The target is a YolD-like family protein from Flavobacteriales, and the sequence used here may be just one domain of it. The binder was a nanobody of 112 residues, aimed at a site made largely of beta strands and their connecting loops, with a little helix at the edges.

Target sequence: MQEVVKTKPQIIEKELIPQLKFPKELSHVQQEGLMEKLIEATKLGNIDHVKVAIVFEDSEGVKQVETTIWAAGLNYICLKGGMWLPIANIIKIETL

Starting nanobody: EVQLVESGGGLVQAGGSLRLSCVASGIGASLDQMAWYRQPPGNERDWVATIADEHIYYADSVKGRFTVSRDNAKNTLYLQMNSLEPEDTATYYCWDPDYDIWGQGTLVTVSS

All structures and affinity changes described here are computed predictions, with no experimental measurements behind them. Residues are numbered sequentially along each chain, so the nanobody's positions do not follow an antibody numbering scheme.

In the starting model, the nanobody's CDR3 lay along the target's strands and one of its loops. Binder W95 and P97 both rested against target W84, with P97 also reaching Y76, while binder D98 touched target L74 and formed hydrogen bonds at L74 and N75. In CDR2, T50 met target C78 and W84, A52 met A71, H55 met N46, and Y57 lay against W70 while hydrogen bonding to N46. Framework residue W47 covered target W70, G81 and G82. A script chose the edits, and each variant was built on the running best and compared with it.

The first variant, A35P in CDR1, was expected to reduce affinity. The alanine had only grazed target W84, and proline made fuller contact with it, but binder T50 lost its contact with target C78. Proline has no backbone NH and restricts the shape of the chain, which may have cost more than the closer fit returned. The starting design remained the running best.

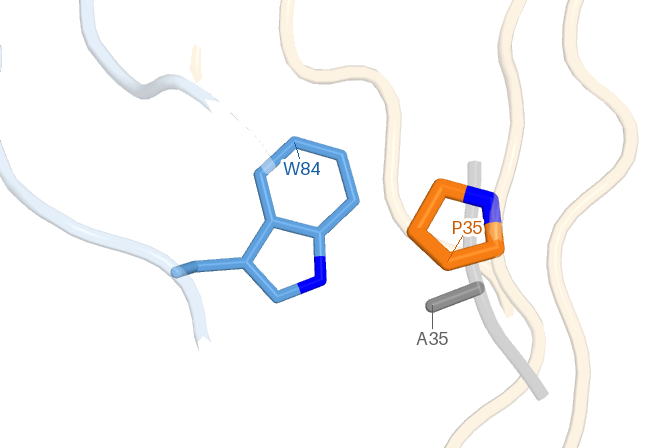
A35P beside target W84, with the old side chain in gray, the new one in orange and target residues in blue. Each close-up shows one of several predicted models, with close polar atoms joined by dashes; only those that persist from model to model count as bonds in the text.

T50S in CDR2 was expected to enhance affinity. Threonine had sat against target C78 and W84, whereas serine nestled against G82 and W84 and hydrogen bonded to both W84 and the G82 backbone. Serine keeps the hydroxyl and drops a methyl group, which probably let it settle where those bonds could form. Nearby, binder Q33 gained contact with target W84, A52 reached C78, and H55 formed a hydrogen bond to N46, although W47 let go of G81. T50S was carried forward.

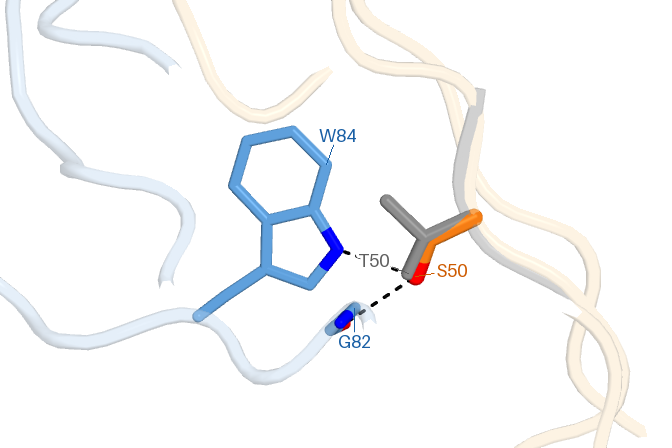
T50S with target G82 and W84, the old binder superimposed on the new pose.

Together, Y57D and P97L were predicted to reduce affinity sharply. In the running best, binder Y57 lay against target W70 and G81, and P97 against Y76 and W84. The variant could not be placed on the target with confidence, so its contacts are unknown. Aspartate may have put a charge too near a tryptophan, or leucine may have crowded the aromatic pair, but the two effects cannot be separated. Neither edit was kept.

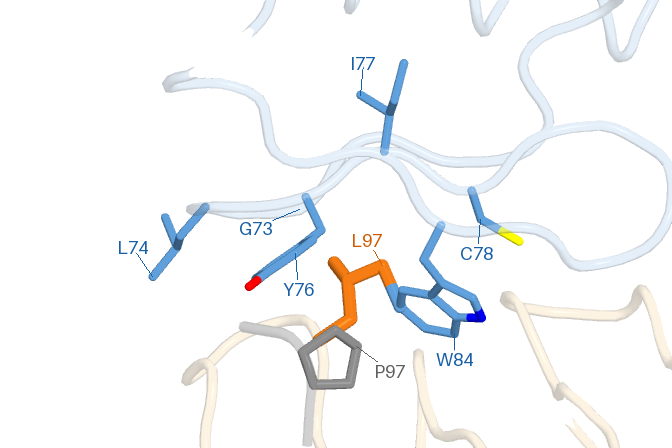
P97L among target G73, L74, Y76, I77, C78 and W84.

For Q33V in CDR1, the expectation was a large loss of affinity. The glutamine had leaned on target W84, and with valine the modelling found no reliable binding arrangement. Valine is shorter and branches close to the backbone, so it may lack the reach and flexibility to lie along that ring. Q33 stayed.

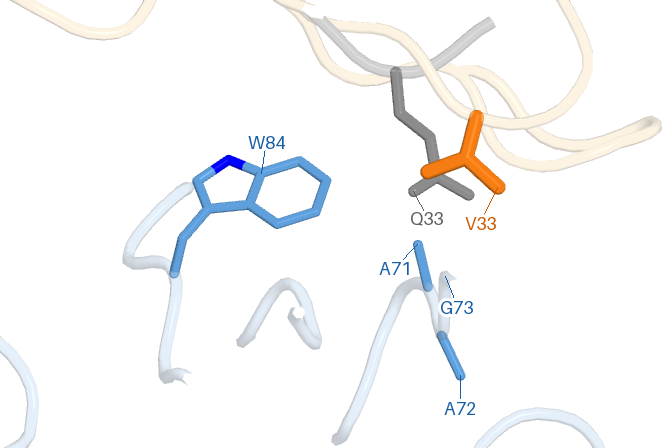
Q33V near target A71, A72, G73 and W84.

The CDR2 pair I51W and D53I was also expected to reduce affinity greatly. Binder I51 had only brushed target W84, and D53 had only brushed A71. No dependable model of the new complex emerged, and such faint starting contacts explain little. Position 51 usually faces into a nanobody's core, so tryptophan might have distorted the loop's base, though D53I could equally be responsible. Both were discarded.

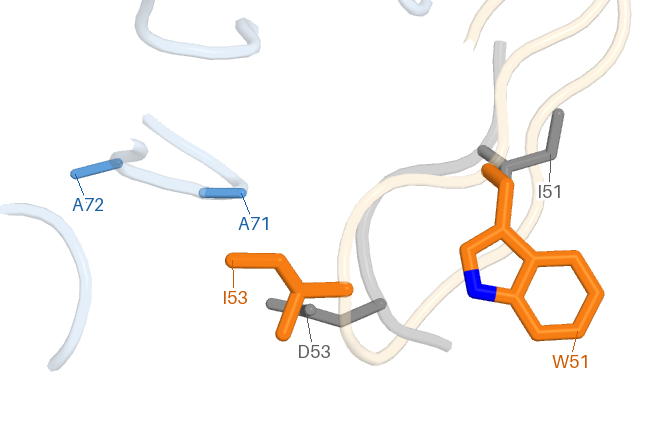
I51W and D53I, shown with target A71 and A72.

W95I in CDR3 brought a steep fall in expected affinity. Binder W95 bridged target Y76 and W84 in the running best, and the isoleucine variant had no convincing placement. Isoleucine is hydrophobic too, but it cannot offer the broad, flat face of an indole ring. This part of the target seems to need that surface, and W95 was retained.

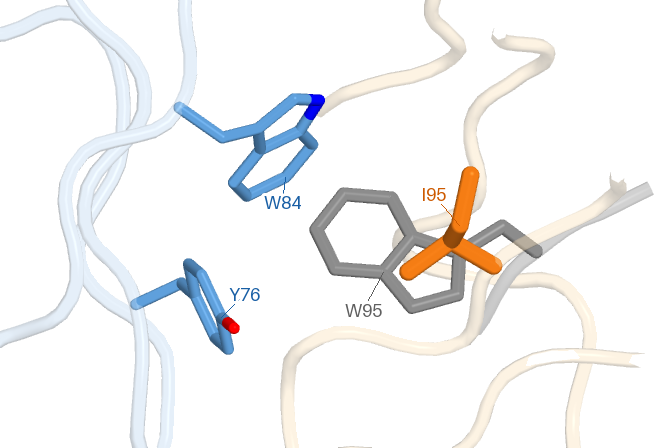
W95I next to target Y76 and W84.

With A52V, affinity was predicted to be much reduced. The binder's alanine had fitted against target C78, and the valine version left the complex unresolved. Valine adds just two methyl groups, which suggests that CDR2 lies very close to the target's strands here, with little room to spare. The running best kept its alanine.

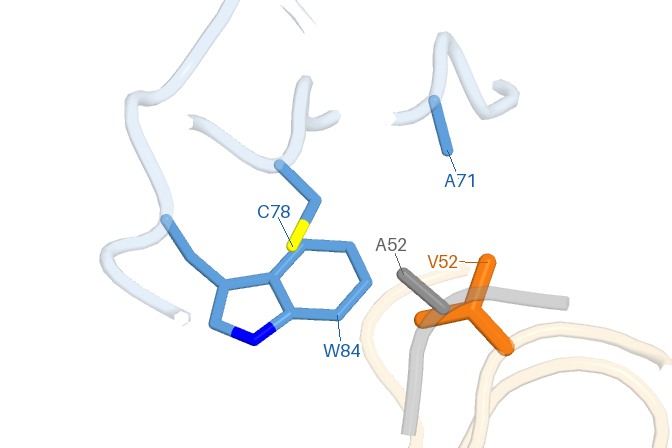
A52V with target A71, C78 and W84.

Two CDR3 edits, P97A and D98Y, were expected to enhance affinity greatly. Alanine at 97 kept the proline's contact with target W84 but gave up Y76. Tyrosine at 98 lost the aspartate's hydrogen bond to the target L74 backbone, yet spread over both G73 and L74 and preserved the backbone hydrogen bond to N75. Elsewhere, binder A52 gained target W84, and binder Y99 drew away from L74.

An aromatic ring plausibly suits the surface formed by a glycine and a leucine better than a charged group does, and removing proline may have let the loop adjust. Since the edits arrived together, the gain belongs to the pair. Both joined T50S in the running best.

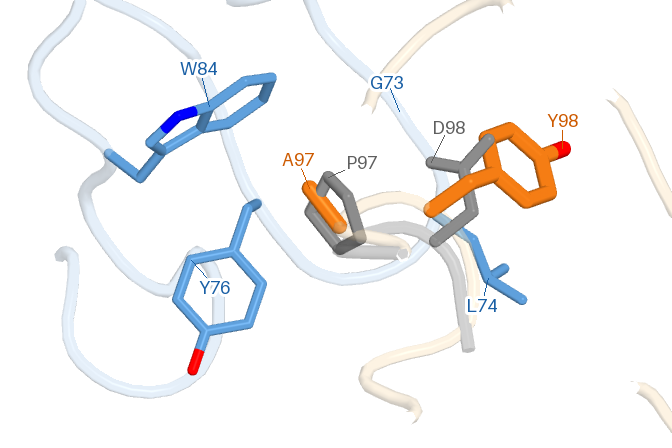
P97A and D98Y with target G73, L74, Y76 and W84.

I56D in CDR2 was expected to cut affinity severely. The isoleucine had no consistent contact with the target, yet the aspartate variant could not be modelled reliably in a complex. Contacts do not explain this result. Perhaps the isoleucine helps support CDR2 in a way that a short, charged side chain cannot. It was left in place.

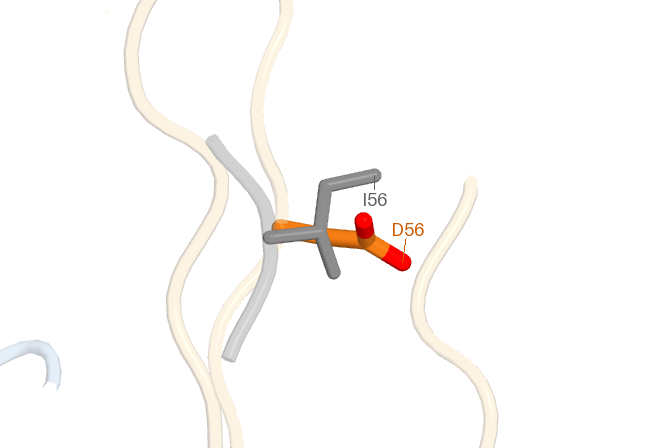
I56D, with no target residue close enough to be drawn.

Combining E54F with Y98N led to a large predicted reduction in affinity. Phenylalanine rested against target N46, which the glutamate had only skimmed. Asparagine at 98 kept the contact with target L74 and the backbone bond to N75, and added a hydrogen bond to the L74 backbone, but it no longer covered G73. Binder Q33 gained a hydrogen bond to the G73 backbone and Y99 returned to L74, while A52 lost W84.

The new hydrogen bonds did not rescue this variant. Losing the tyrosine ring is one plausible cause, and placing phenylalanine beside a polar asparagine is another. Neither edit went forward.

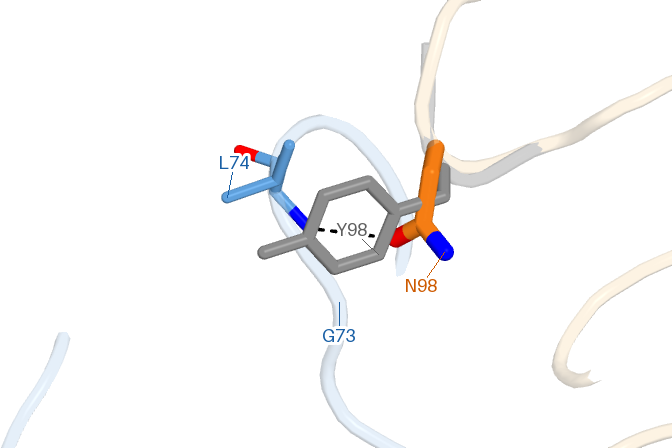
Y98N beside target G73 and L74.

M34Q and H55V, made together, were expected to leave affinity far lower. Binder M34 had made only glancing contact with target W84, while H55 hydrogen bonded to N46 and lay against W70. The variant's position on the target was too uncertain to interpret. Valine can supply neither histidine's hydrogen bond nor its ring, and glutamine puts a polar group at a position that normally faces the nanobody's core. Either could have done the damage, and both were dropped.

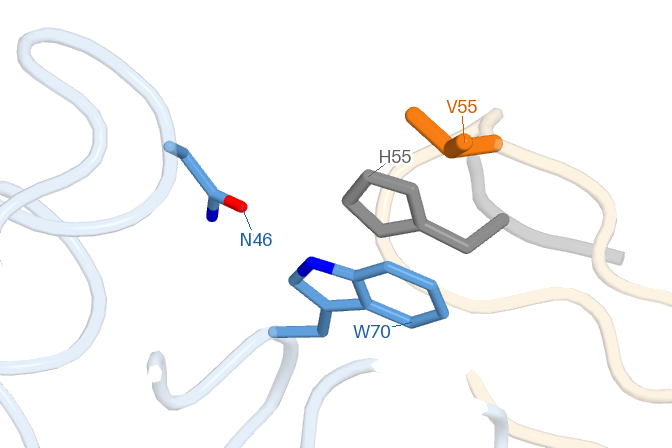
H55V with target N46 and W70.

Expected affinity fell heavily with A35F and D100L. Binder A35 had sat at the margin of target W84, and D100 against N75 and Y76. Again there was no trustworthy model of the complex. Phenylalanine might not fit the space that alanine occupied, and leucine removes a polar group from beside two side chains capable of hydrogen bonding. The running best was unchanged.

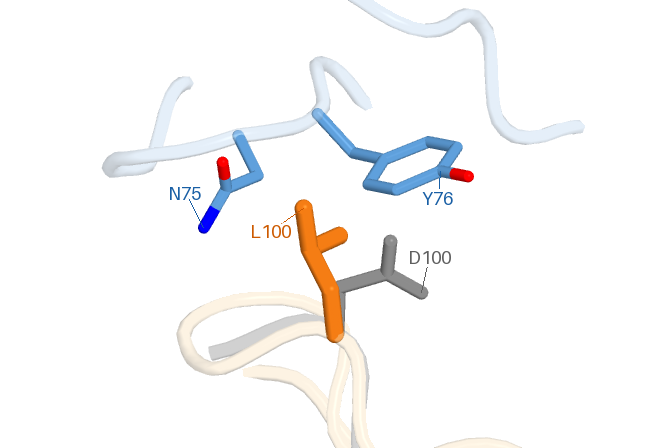
D100L near target N75 and Y76, with the variant superimposed on the earlier design's pose.

On its own, D100S was predicted to reduce affinity substantially. Where aspartate had sat firmly against target N75 and Y76, serine hardly reached them, and binder A52 also lost its contact with target W84. A small polar group was apparently not enough here, suggesting that aspartate's length or charge helps hold CDR3 in position. D100 was kept.

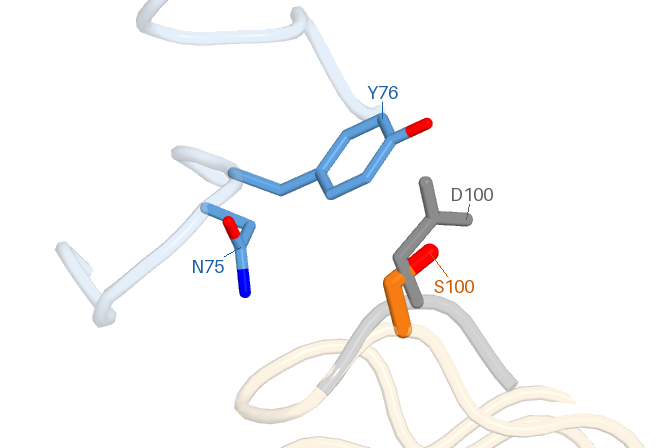
D100S beside target N75 and Y76.

E54N was expected to leave affinity about the same. The binder's glutamate had been on the fringe of target N46, and asparagine made no lasting contact with the target. With so little interaction before or after, the negative charge at this position seems to matter little. The edit was not adopted.

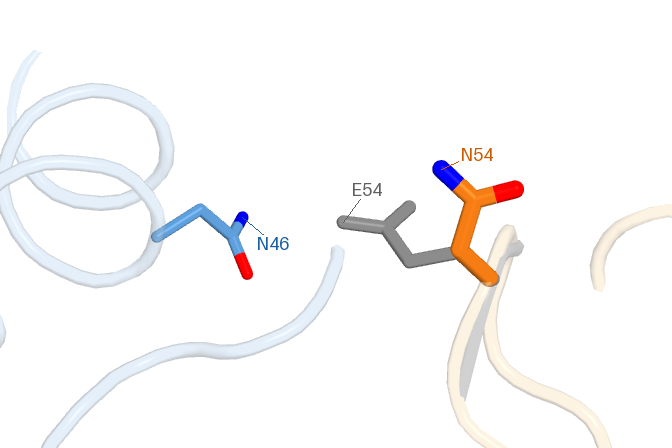
E54N near target N46.

Y98G came with an expected reduction in affinity. Glycine preserved the backbone hydrogen bond to target N75 but lost the tyrosine's contacts with G73 and L74. Because this edit stood alone, it supports a contribution from the tyrosine itself, probably by covering that loop, although glycine may also have made CDR3 floppier. It does not settle how much P97A added to the earlier gain. Y98 remained.

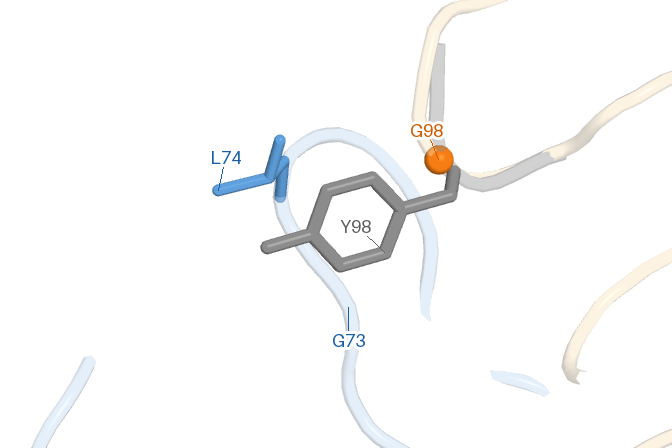
Y98G with target G73 and L74.

The variant carrying D100H was expected to have greatly reduced affinity. Histidine replaced the aspartate that met target N75 and Y76, and no credible bound structure resulted. With the serine result, this suggests that neither a smaller polar group nor a larger one stands in for aspartate's shape and charge. The earlier leucine variant fits that reading, though it carried another edit. D100 stayed.

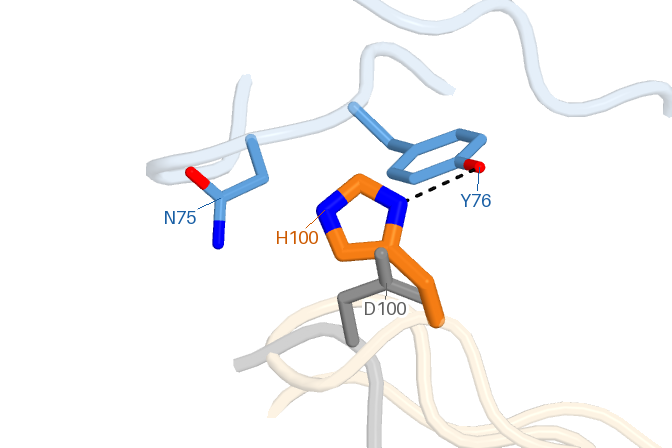
D100H next to target N75 and Y76.

Y57G in CDR2 was expected to enhance affinity. Tyrosine had lain against target W70 and G81, while glycine made only light contact with W70, G81 and G82. Meanwhile, framework residue W47 gained contacts with target P18 and M83. Removing the bulky ring may have let the framework settle closer to the target. Aspartate had also shrunk this position in a variant that fared badly, but it brought a charge and came with P97L. Y57G entered the running best.

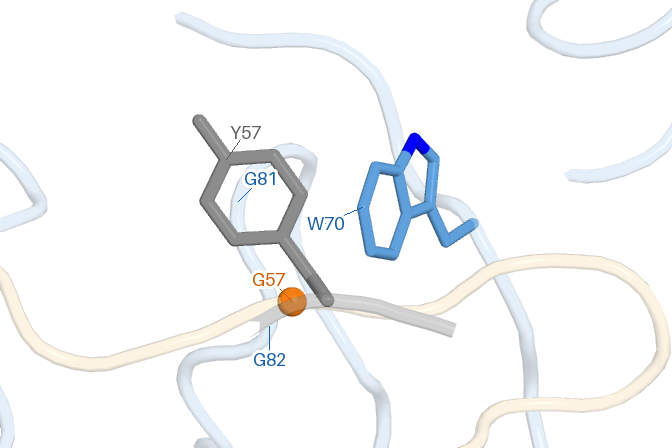
Y57G with target W70, G81 and G82.

For Y99E in CDR3, essentially no change in affinity was expected. Tyrosine and glutamate both made only marginal contact with target N75. That such different side chains performed alike suggests that this position contributes little to the interface in this design. The running best kept Y99.

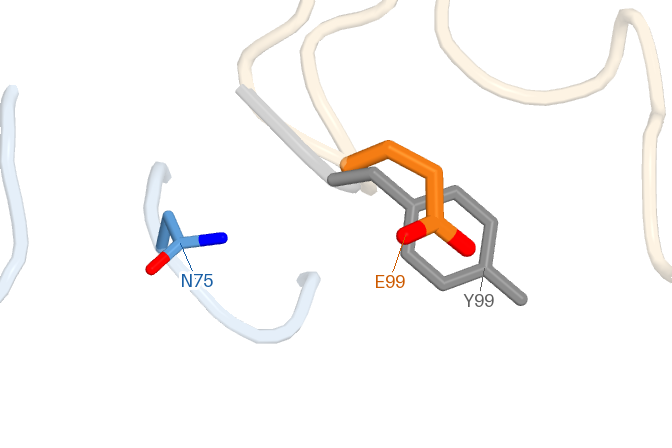
Y99E near target N75.

The best design overall carried T50S, Y57G, P97A and D98Y. Its predicted affinity was far higher than that of the starting nanobody, and its interface was modelled with confidence.

Final nanobody: EVQLVESGGGLVQAGGSLRLSCVASGIGASLDQMAWYRQPPGNERDWVASIADEHIGYADSVKGRFTVSRDNAKNTLYLQMNSLEPEDTATYYCWDAYYDIWGQGTLVTVSS

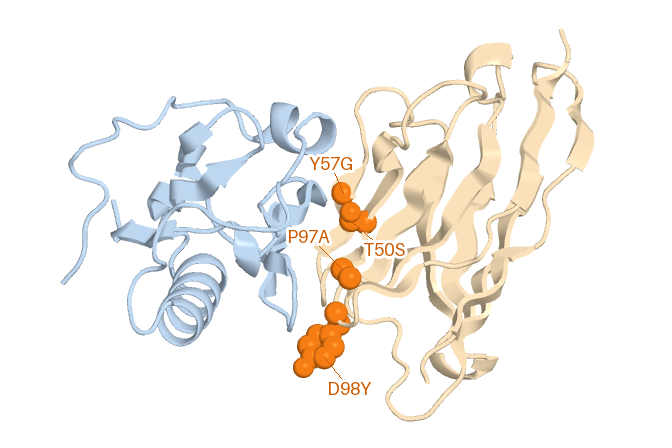
The final complex, with the target in pale blue, the binder in pale orange and the side chains that differ from the start as orange spheres.

For this target, the predictions favor a binder that surrounds W84. In the final model, binder Q33, A35, S50, A52, W95 and A97 all met that tryptophan. The preferred set combines a broad aromatic at 95, also reaching target Y76, with a long, flexible side chain at 33 and small residues at 35, 50 and 52. Serine at 50 adds hydrogen bonds to target G82 and W84. Alanine belongs to the favored set at 97, though it was tested only alongside D98Y.

Along the target's G73 to Y76 stretch, the models favor tyrosine at binder position 98, with its backbone bond to N75, and aspartate at 100. On the other flank, they favor glycine at 57, with binder W47 against target P18, G82 and M83. The final model also has binder H55 bridging target N46 and W70, and a salt bridge from binder E44 to target K21, though neither was tested alone.

The predictions argue against proline at 35, valine at 33 or 52, loss of the rings at 95 or 98, and replacement of D100. They also warn against aspartate at 56, even though that position made no steady contact with the target. Positions 54 and 99 each tolerated a polar substitution, with no expected gain in affinity.